The target is a TIR domain-containing protein from the Brassicaceae, the mustard family. Its binding site is a broad, largely hydrophobic surface made of helix, strand and loop residues, with polar and charged groups among them.

Target sequence: MDQEKVLAVKGRAPPQHQVFVSFRGSDVRYNFFSFLKDALIKNGINVVTDEDAPRGKPIDENLLKLIKDSRIAVVIFSENYPESTWCLDELVEIEKQMDLKMLDSCPIFFEVETCHVKLQVARSTFNYNLLQLEHDERKKARQISKKAWEDAEKRFEGWRKALISVASRLGLTYKKGRFDFI

The binder is a 66-residue minibinder that meets this surface with two helices and the loop between them.

Starting binder sequence: MRRRRSRLSRRRRRRLRQAVRLYKLLFRALLELDFRVGGDPSERERINKRGEEYIKRLERLADRLQ

Modelled complex:
């Protein structure tokens, strides 16, 4: 009770104005994302990311709470987004909350084609990065057990479903400093 | 039946209004990063109009997700 009053005094309504931002740090952290975060905060939006949870395990109790407390997930798709199991597992959780009607998502296609993220173009860097990640993870799983391999295949199915589902939402492209609504 | 629909409709409408408000704040923030917004007044008007249409599309999509 007292902590909820403290949050209200800080001038934000935690769940109504909270946005979770999913992104690949190597692509956007110190440029587009930092400017985006500043602009969101300036407009009264509470911005949360995986940095507000323990590193190395994006799907844990704390990260799940951050996602569930958010009303919109902004997903910055970029060329190297699918290099990261953290990003893809996080996306799967976002997709699950969308299915439960608990969360809406807004994809931003940062210097990447929508059709690449939807996996409609075999010869895209995006798809190559995903295939390489899946290959590496499959190889590790085979060295552990048949069950680990089966679990990995289900995980990959989840990643692909989440990519297609989120990338099919109404969103924006950002290319050469210009937004376009799709 | 009608009473049950009315309660769900009020909750859904409240959630929709909250989402629309947040999308408006989000788009205002996103458009601050567009290199065109600080220049031509006709370009600013065009971008704002497209943002309004996007919100209308989101409202229609939210209705279909029911």
């Amino acid at each position: 009770m007292d902590q909820e009053k403290v949050l209200a005094v800080k001038g934000r309504a935690p769940p109504q104005h909270q946005v979770f931002v999913s992104f690949r740090g190597s692509d956007v952290r110190y440029n587009f994302f930092s400017f985006l975060k500043d602009a969101l905060i300036k407009n009264g939006i509470n911005v949360v990311t995986d940095e507000d949870a323990p590193r190395g395990k994006p799907i844990d109790e704390n990260l799940l709470k951050l996602i569930k407390d958010s009303r919109i997930a902004v997903v910055i798709f970029s060329e190297n987004y699918p290099e990261s199991t953290w990003c893809l597992d996080e996306l799967v959780e976002i997709e699950k909350q969308m299915d439960l009607k608990m969360l809406d998502s807004c994809p931003i296609f940062f210097e990447v084609e929508t059709c690449h993220v939807k996996l409609q173009v075999a010869r895209s860097t995006f798809n190559y990065n995903l295939l390489q990640l899946e290959h590496d993870e499959r190889k590790k799983a085979r060295q552990i057990s048949k069950k680990a391999w089966e679990d990995a295949e289900k995980r990959f199915e989840g990643w692909r479903k989440a990519l297609i589902s989120v990338a099919s939402r109404l969103g924006l492209t950002y290319k050469k400093g210009r937004f376009d609504f799709i | 039946m009608r009473r049950r629909r009315s309660r769900l409709s009020r909750r859904r409408r409240r959630r929709l209004r909250q989402a629309v408000r947040l999308y408006k704040l989000l788009f205002r923030a996103l458009l601050e990063l567009d290199f065109r917004v600080g220049g031509d007044p006709s370009e600013r008007e065009r971008i704002n109009k497209r943002g309004e249409e996007y919100i209308k599309r989101l409202e229609r999509l939210a209705d279909r997700l029911q």

All structures and effects on binding described here are presumably sensible estimates from a structure prediction model, and none has been measured. Each mutant is compared with the parent sequence, meaning the best design up to that point. Mutations are always in the binder, and residues of the target are identified as such.

## Mutant 1: R15Y

R15Y makes the modelled interaction weaker, and the parent sequence stays. R15, in the first helix, lies close to target R71, so removing its positive charge might seem to relieve a repulsion. The tyrosine mutant cannot be placed reliably on the target, however, and its contacts offer no explanation.

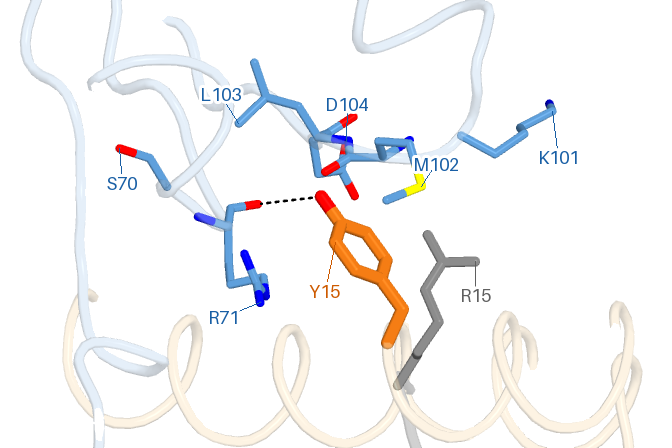
R15Y beside target R71, M102 and D104, with the old side chain in gray, the new one in orange and target residues in blue. Throughout, dashed lines are the polar contacts of just the one model drawn; the discussion ignores those that don't recur across predictions.

## Mutant 2: Y54V

Y54V is expected to hurt badly and is discarded. From the second helix, Y54 rests against target L170, G171 and F181 and hydrogen bonds to the backbone of the first two. Valine is much shorter and has no hydroxyl, so it probably can neither cover this patch nor reach its backbone. The mutant's position on the target is uncertain.

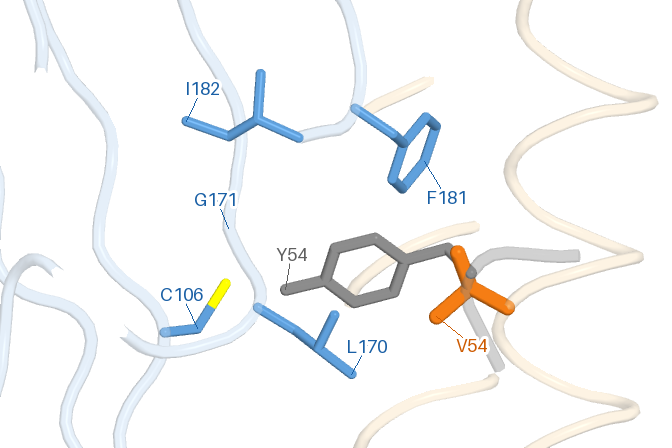
Y54V with target L170, G171 and F181.

## Mutant 3: F27L+D34F

With F27L+D34F the modelled interaction gets weaker, so neither mutation is kept. F27, in the first helix, touches target L172 and F181, while D34, in the loop, hydrogen bonds to the backbone of target F179. Leucine offers less surface than the ring it replaces, and phenylalanine cannot form the aspartate's bond. No dependable arrangement emerges for the mutant, and either change could be responsible.

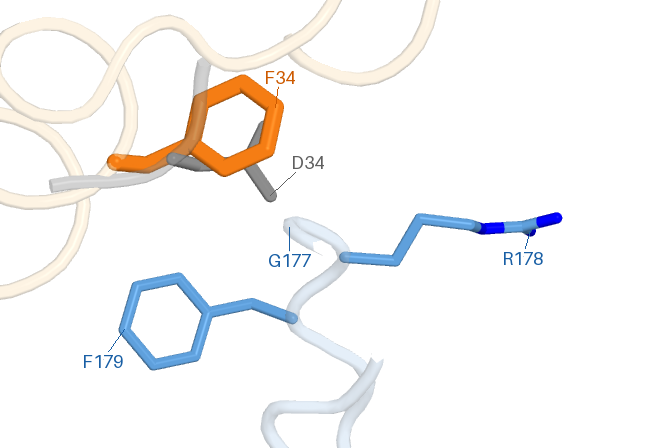
D34F next to target G177, R178 and F179.

## Mutant 4: Q18E+Y23F

The pair Q18E+Y23F greatly weakens the modelled interaction and is dropped. Both positions lie in the first helix. Binder Q18 touches target Q16 and hydrogen bonds to target R71. Y23 lies against target I72, D104 and C106, bonding to target D104 and the backbone of target S105.

Phenylalanine keeps the ring but lacks the hydroxyl that makes those bonds, a plausible cost. Still, the mutant has no trustworthy placement, and the effect of the new glutamate cannot be separated out.

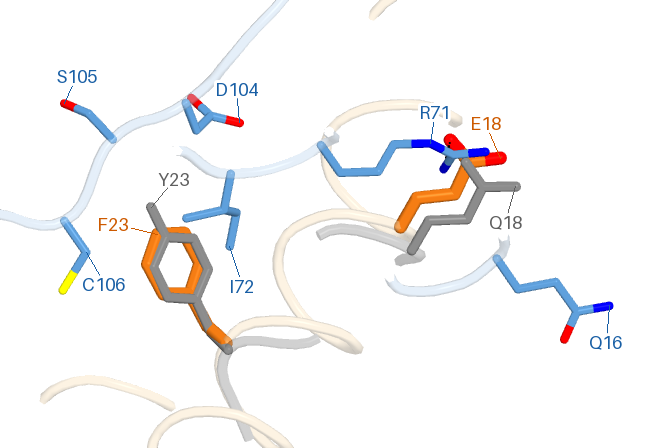
Q18E and Y23F among target Q16, R71, I72, D104 and S105.

## Mutant 5: R11F+L22T

R11F+L22T is expected to help, and this mutant becomes the parent sequence. In the first helix, R11 has no consistent partner, whereas F11 meets target M102, whose flexible, sulfur-containing side chain suits an aromatic ring. L22 makes nonpolar contact with target H17, V19, I45 and I72. The smaller T22 retains target H17 and I72 and adds a hydrogen bond to the histidine, which binder L25 now also touches.

The gain may come from the added hydrophobic contact, the new hydrogen bond or both.

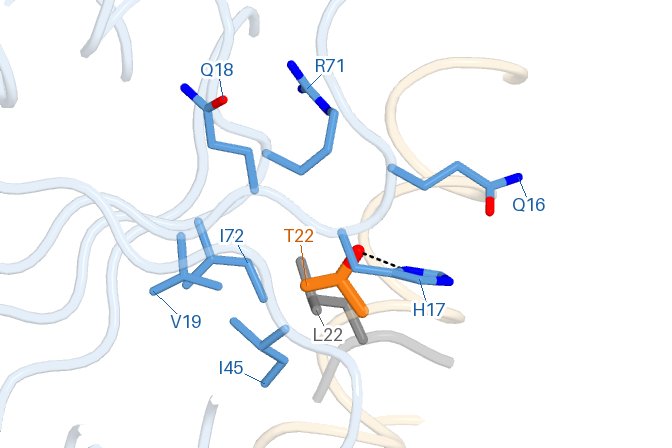
L22T with target H17, V19, I45 and I72.

## Mutant 6: D34S

The modelled interaction weakens with D34S, so the aspartate is retained. Serine still touches target F179 but loses the hydrogen bond to its backbone. A carboxylate is a good acceptor for a backbone NH, and serine is probably too short to substitute. The same loss may have contributed to the result of F27L+D34F.

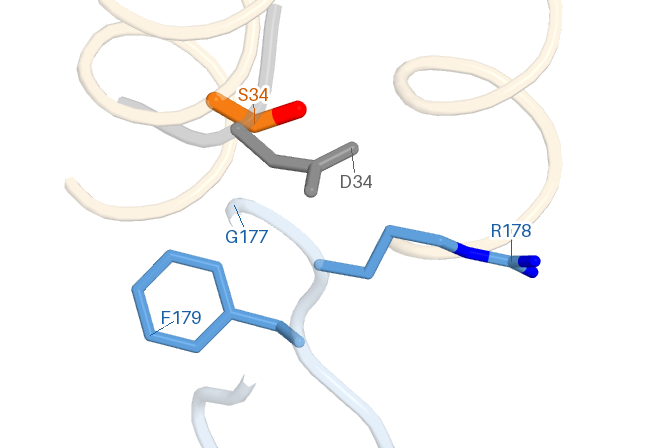
D34S alongside target G177, R178 and F179.

## Mutant 7: I47F

I47F strengthens the modelled interaction and is carried forward. I47, in the second helix, contacts target F179 and F181, while F47 here contacts only the latter. Elsewhere, binder F35 gains contact and a backbone hydrogen bond with target G177, and Y23 regains target C106. The benefit may lie in a better fit between aromatic rings or a better seated loop, since position 47 itself gains no partner.

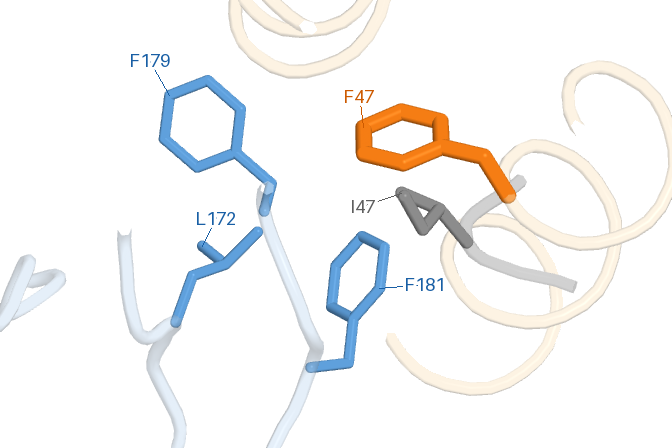
I47F near target L172, F179 and F181.

## Mutant 8: L30W+Y54D

A much weaker modelled interaction follows from L30W+Y54D, and the pair is rejected. L30, in the first helix, touches target L172 and F179. Tryptophan reaches target L36, L40, V74, I108 and L172, but the binder's loop loses contacts with target G177 and R178. Meanwhile D54 only grazes target F181, giving up the tyrosine's hold on target L170 and G171.

Given Y54V, losing the tyrosine could be enough to explain the result. The tryptophan's own effect is unresolved, but its extra contacts do not rescue the mutant.

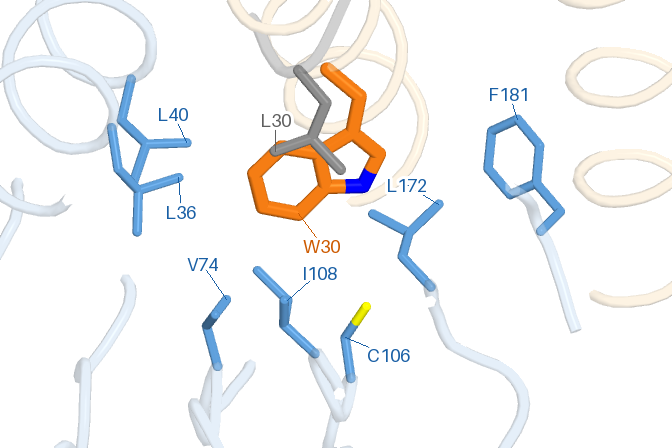
L30W among target L36, L40, V74, I108 and L172.

## Mutant 9: E32D

E32D leaves the modelled interaction about the same and is not adopted. Near the end of the first helix, E32 touches target A39, forms a salt bridge with target K42 and hydrogen bonds to target N43. The shorter aspartate keeps only the hydrogen bond. The salt bridge appears dispensable, although a new one between binder R46 and target D180 may compensate.

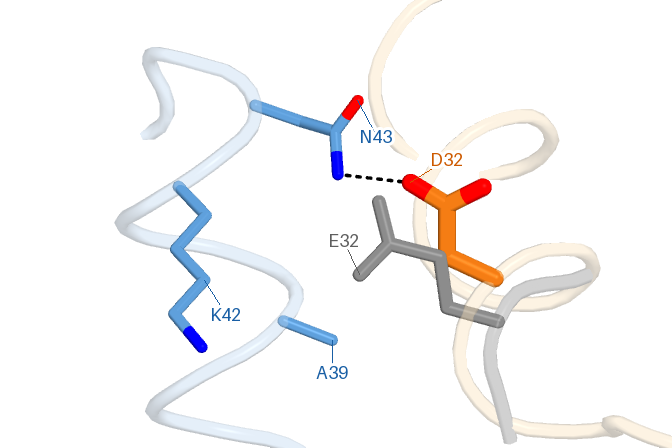
E32D facing target A39, K42 and N43.

## Mutant 10: T22P+L25Q

T22P+L25Q is expected to hurt severely, and the parent sequence stands. Proline still touches target H17 and I72 but loses threonine's hydrogen bond to the histidine. Q25 keeps leucine's contact with target I45 but not with target H17. Farther along the first helix, F11 and R12 lose target M102 and K101, respectively.

Proline lacks the backbone NH that a helix relies on, so distortion could explain these distant losses. Placing polar glutamine against an isoleucine may add to the cost.

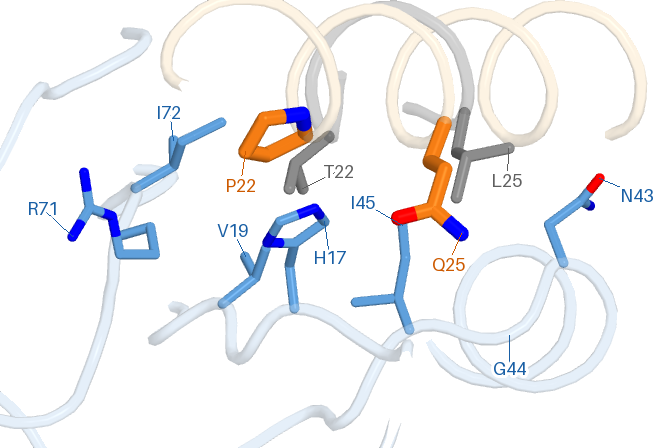
T22P and L25Q with target H17, I45 and I72.

## Mutant 11: F35D

F35D makes little difference to the modelled interaction and is not kept. At this loop position, phenylalanine and aspartate both touch target G177 and form a backbone-to-backbone hydrogen bond with it. That bond needs no particular side chain, which probably explains why such a large chemical change is tolerated.

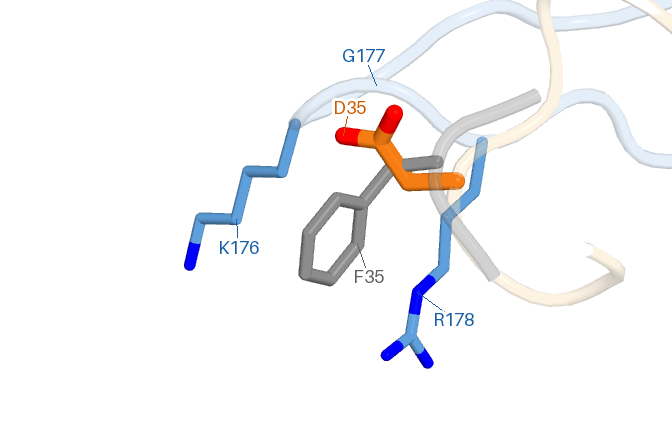
F35D beside target K176, G177 and R178.

## Mutant 12: R12S+L33I

R12S+L33I is expected neither to help nor to hurt, so the parent sequence is unchanged. Serine gives up the contact of R12 with target K101. At the end of the first helix, L33 lies against target F32, F35 and L36, and isoleucine keeps the last two while exchanging target F32 for F179. The lysine contact seems minor and the two aliphatic side chains comparable, though opposing effects could cancel.

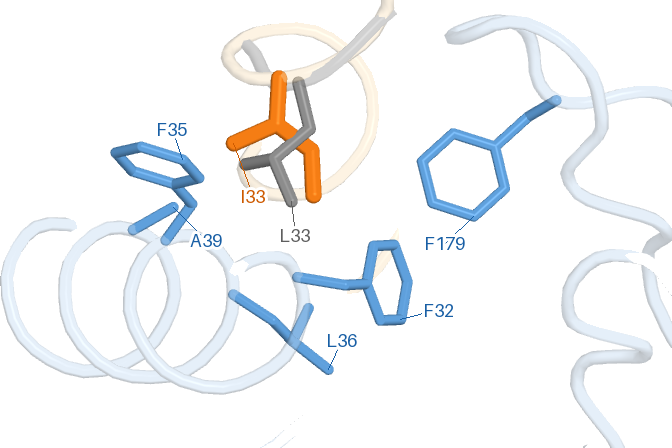
L33I among target F32, F35, L36 and F179.

## Mutant 13: R15D+L30W

The modelled interaction gets far weaker with R15D+L30W, and both mutations are discarded. In the parent sequence, R15 lies along target R71 and M102 and hydrogen bonds to the methionine's backbone. Aspartate, despite its complementary charge, hardly reaches target R71. W30 retains target L172 and adds target L36, V74 and C106, but loses target F179. Binder F11 also leaves target M102, and D34 loses its bond to the backbone of target F179.

Both mutants containing W30 lose loop contacts, which suggests that its bulk disturbs the fit. It is never tested alone, however, and lost packing at position 15 may matter as much.

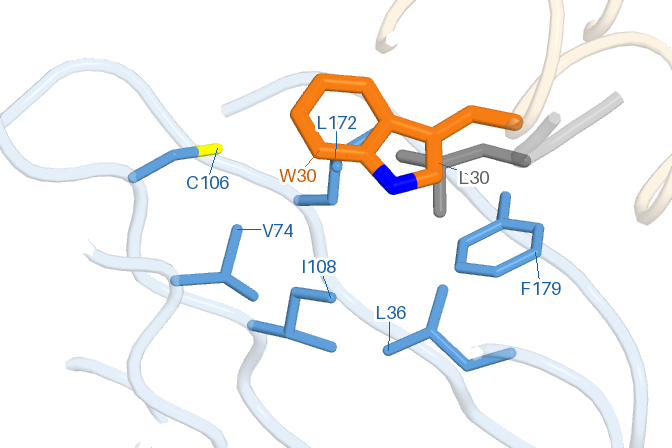
L30W with target L36, V74, C106, L172 and F179.

## Mutant 14: R15I

With R15I the modelled interaction is essentially unchanged, and arginine stays. Isoleucine preserves the contacts with target R71 and M102, shedding both the backbone hydrogen bond and the nearness of like charges. Those changes may offset each other. Alongside R15Y and the mutant containing R15D, this suggests that aliphatic packing suits the position and that a positive charge is optional.

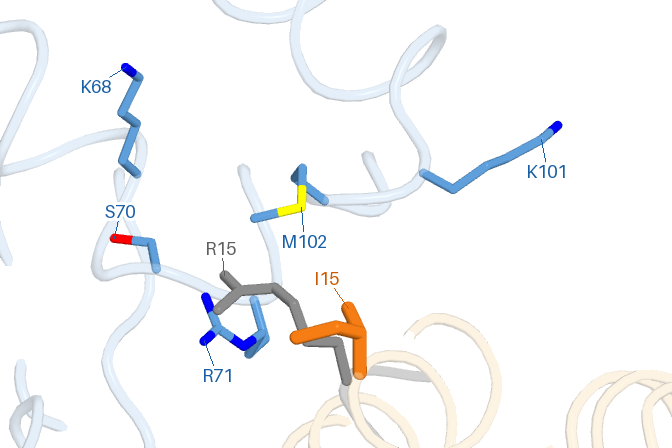
R15I near target R71, K101 and M102.

## Mutant 15: A19I+R50G

A19I+R50G makes the modelled interaction stronger, and both mutations enter the parent sequence. A19, in the first helix, only brushes target R71 and I72, whereas isoleucine extends to lie against target R71, L103 and D104. In the second helix, glycine gives up most of the contact that R50 makes with target F181, and nearby R46 gains a salt bridge with target D180.

Filling spare room at position 19 is an attractive explanation, especially as glycine usually destabilizes helices, but the two contributions are not separated.

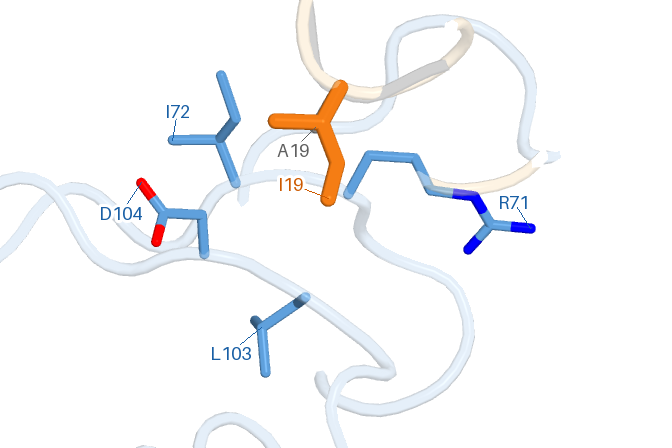
A19I with target R71, I72, L103 and D104.

## Mutant 16: F35A

F35A has no appreciable effect on the modelled interaction and is not adopted. Alanine keeps the contact and backbone hydrogen bond with target G177. Binder L33 loses its backbone bond to target Y174, and R46 its salt bridge with target D180, at no evident cost. As with F35D, the main chain seems to do the work at position 35.

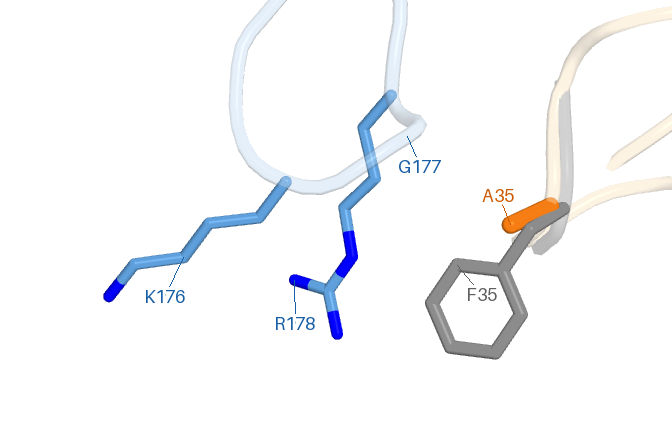
F35A next to target K176, G177 and R178.

## What the predictions favor

The best design is mutant 15, which carries R11F+A19I+L22T+I47F+R50G. Its modelled interaction is far stronger than that of the starting design, and its interface is predicted with confidence.

Final binder sequence: MRRRRSRLSRFRRRRLRQIVRTYKLLFRALLELDFRVGGDPSERERFNKGGEEYIKRLERLADRLQ

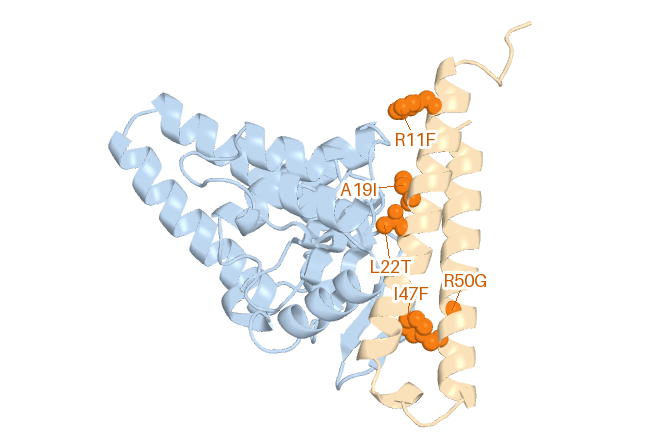
The whole final complex, with the target in pale blue, the binder in pale orange and side chains that differ from the start as orange spheres.

The predictions favor a first helix with a mostly hydrophobic face. L25, L26, A29, L30 and L33 cover the surface around target L36, I45, V74 and L172, while Y23 combines packing with a hydrogen bond to target D104. The improved designs add an aromatic ring at 11, a branched hydrophobic side chain at 19 and a small hydrogen-bonding one at 22, each introduced as part of a pair. Position 15 accepts arginine or isoleucine, and position 32 either acidic residue.

In the loop, the predictions favor bonds to the target's backbone, with aspartate at 34, while position 35 tolerates very different side chains. In the second helix they favor aromatic residues: phenylalanine at 47 against target F181, and especially tyrosine at 54 against target L170 and G171.

The single mutations expected to hurt are R15Y, D34S and, most of all, Y54V. Evidence from paired mutations also argues for caution with proline at 22, tryptophan at 30, removal of the Y23 hydroxyl, and polar replacements that give up packing at 15, 25 or 54.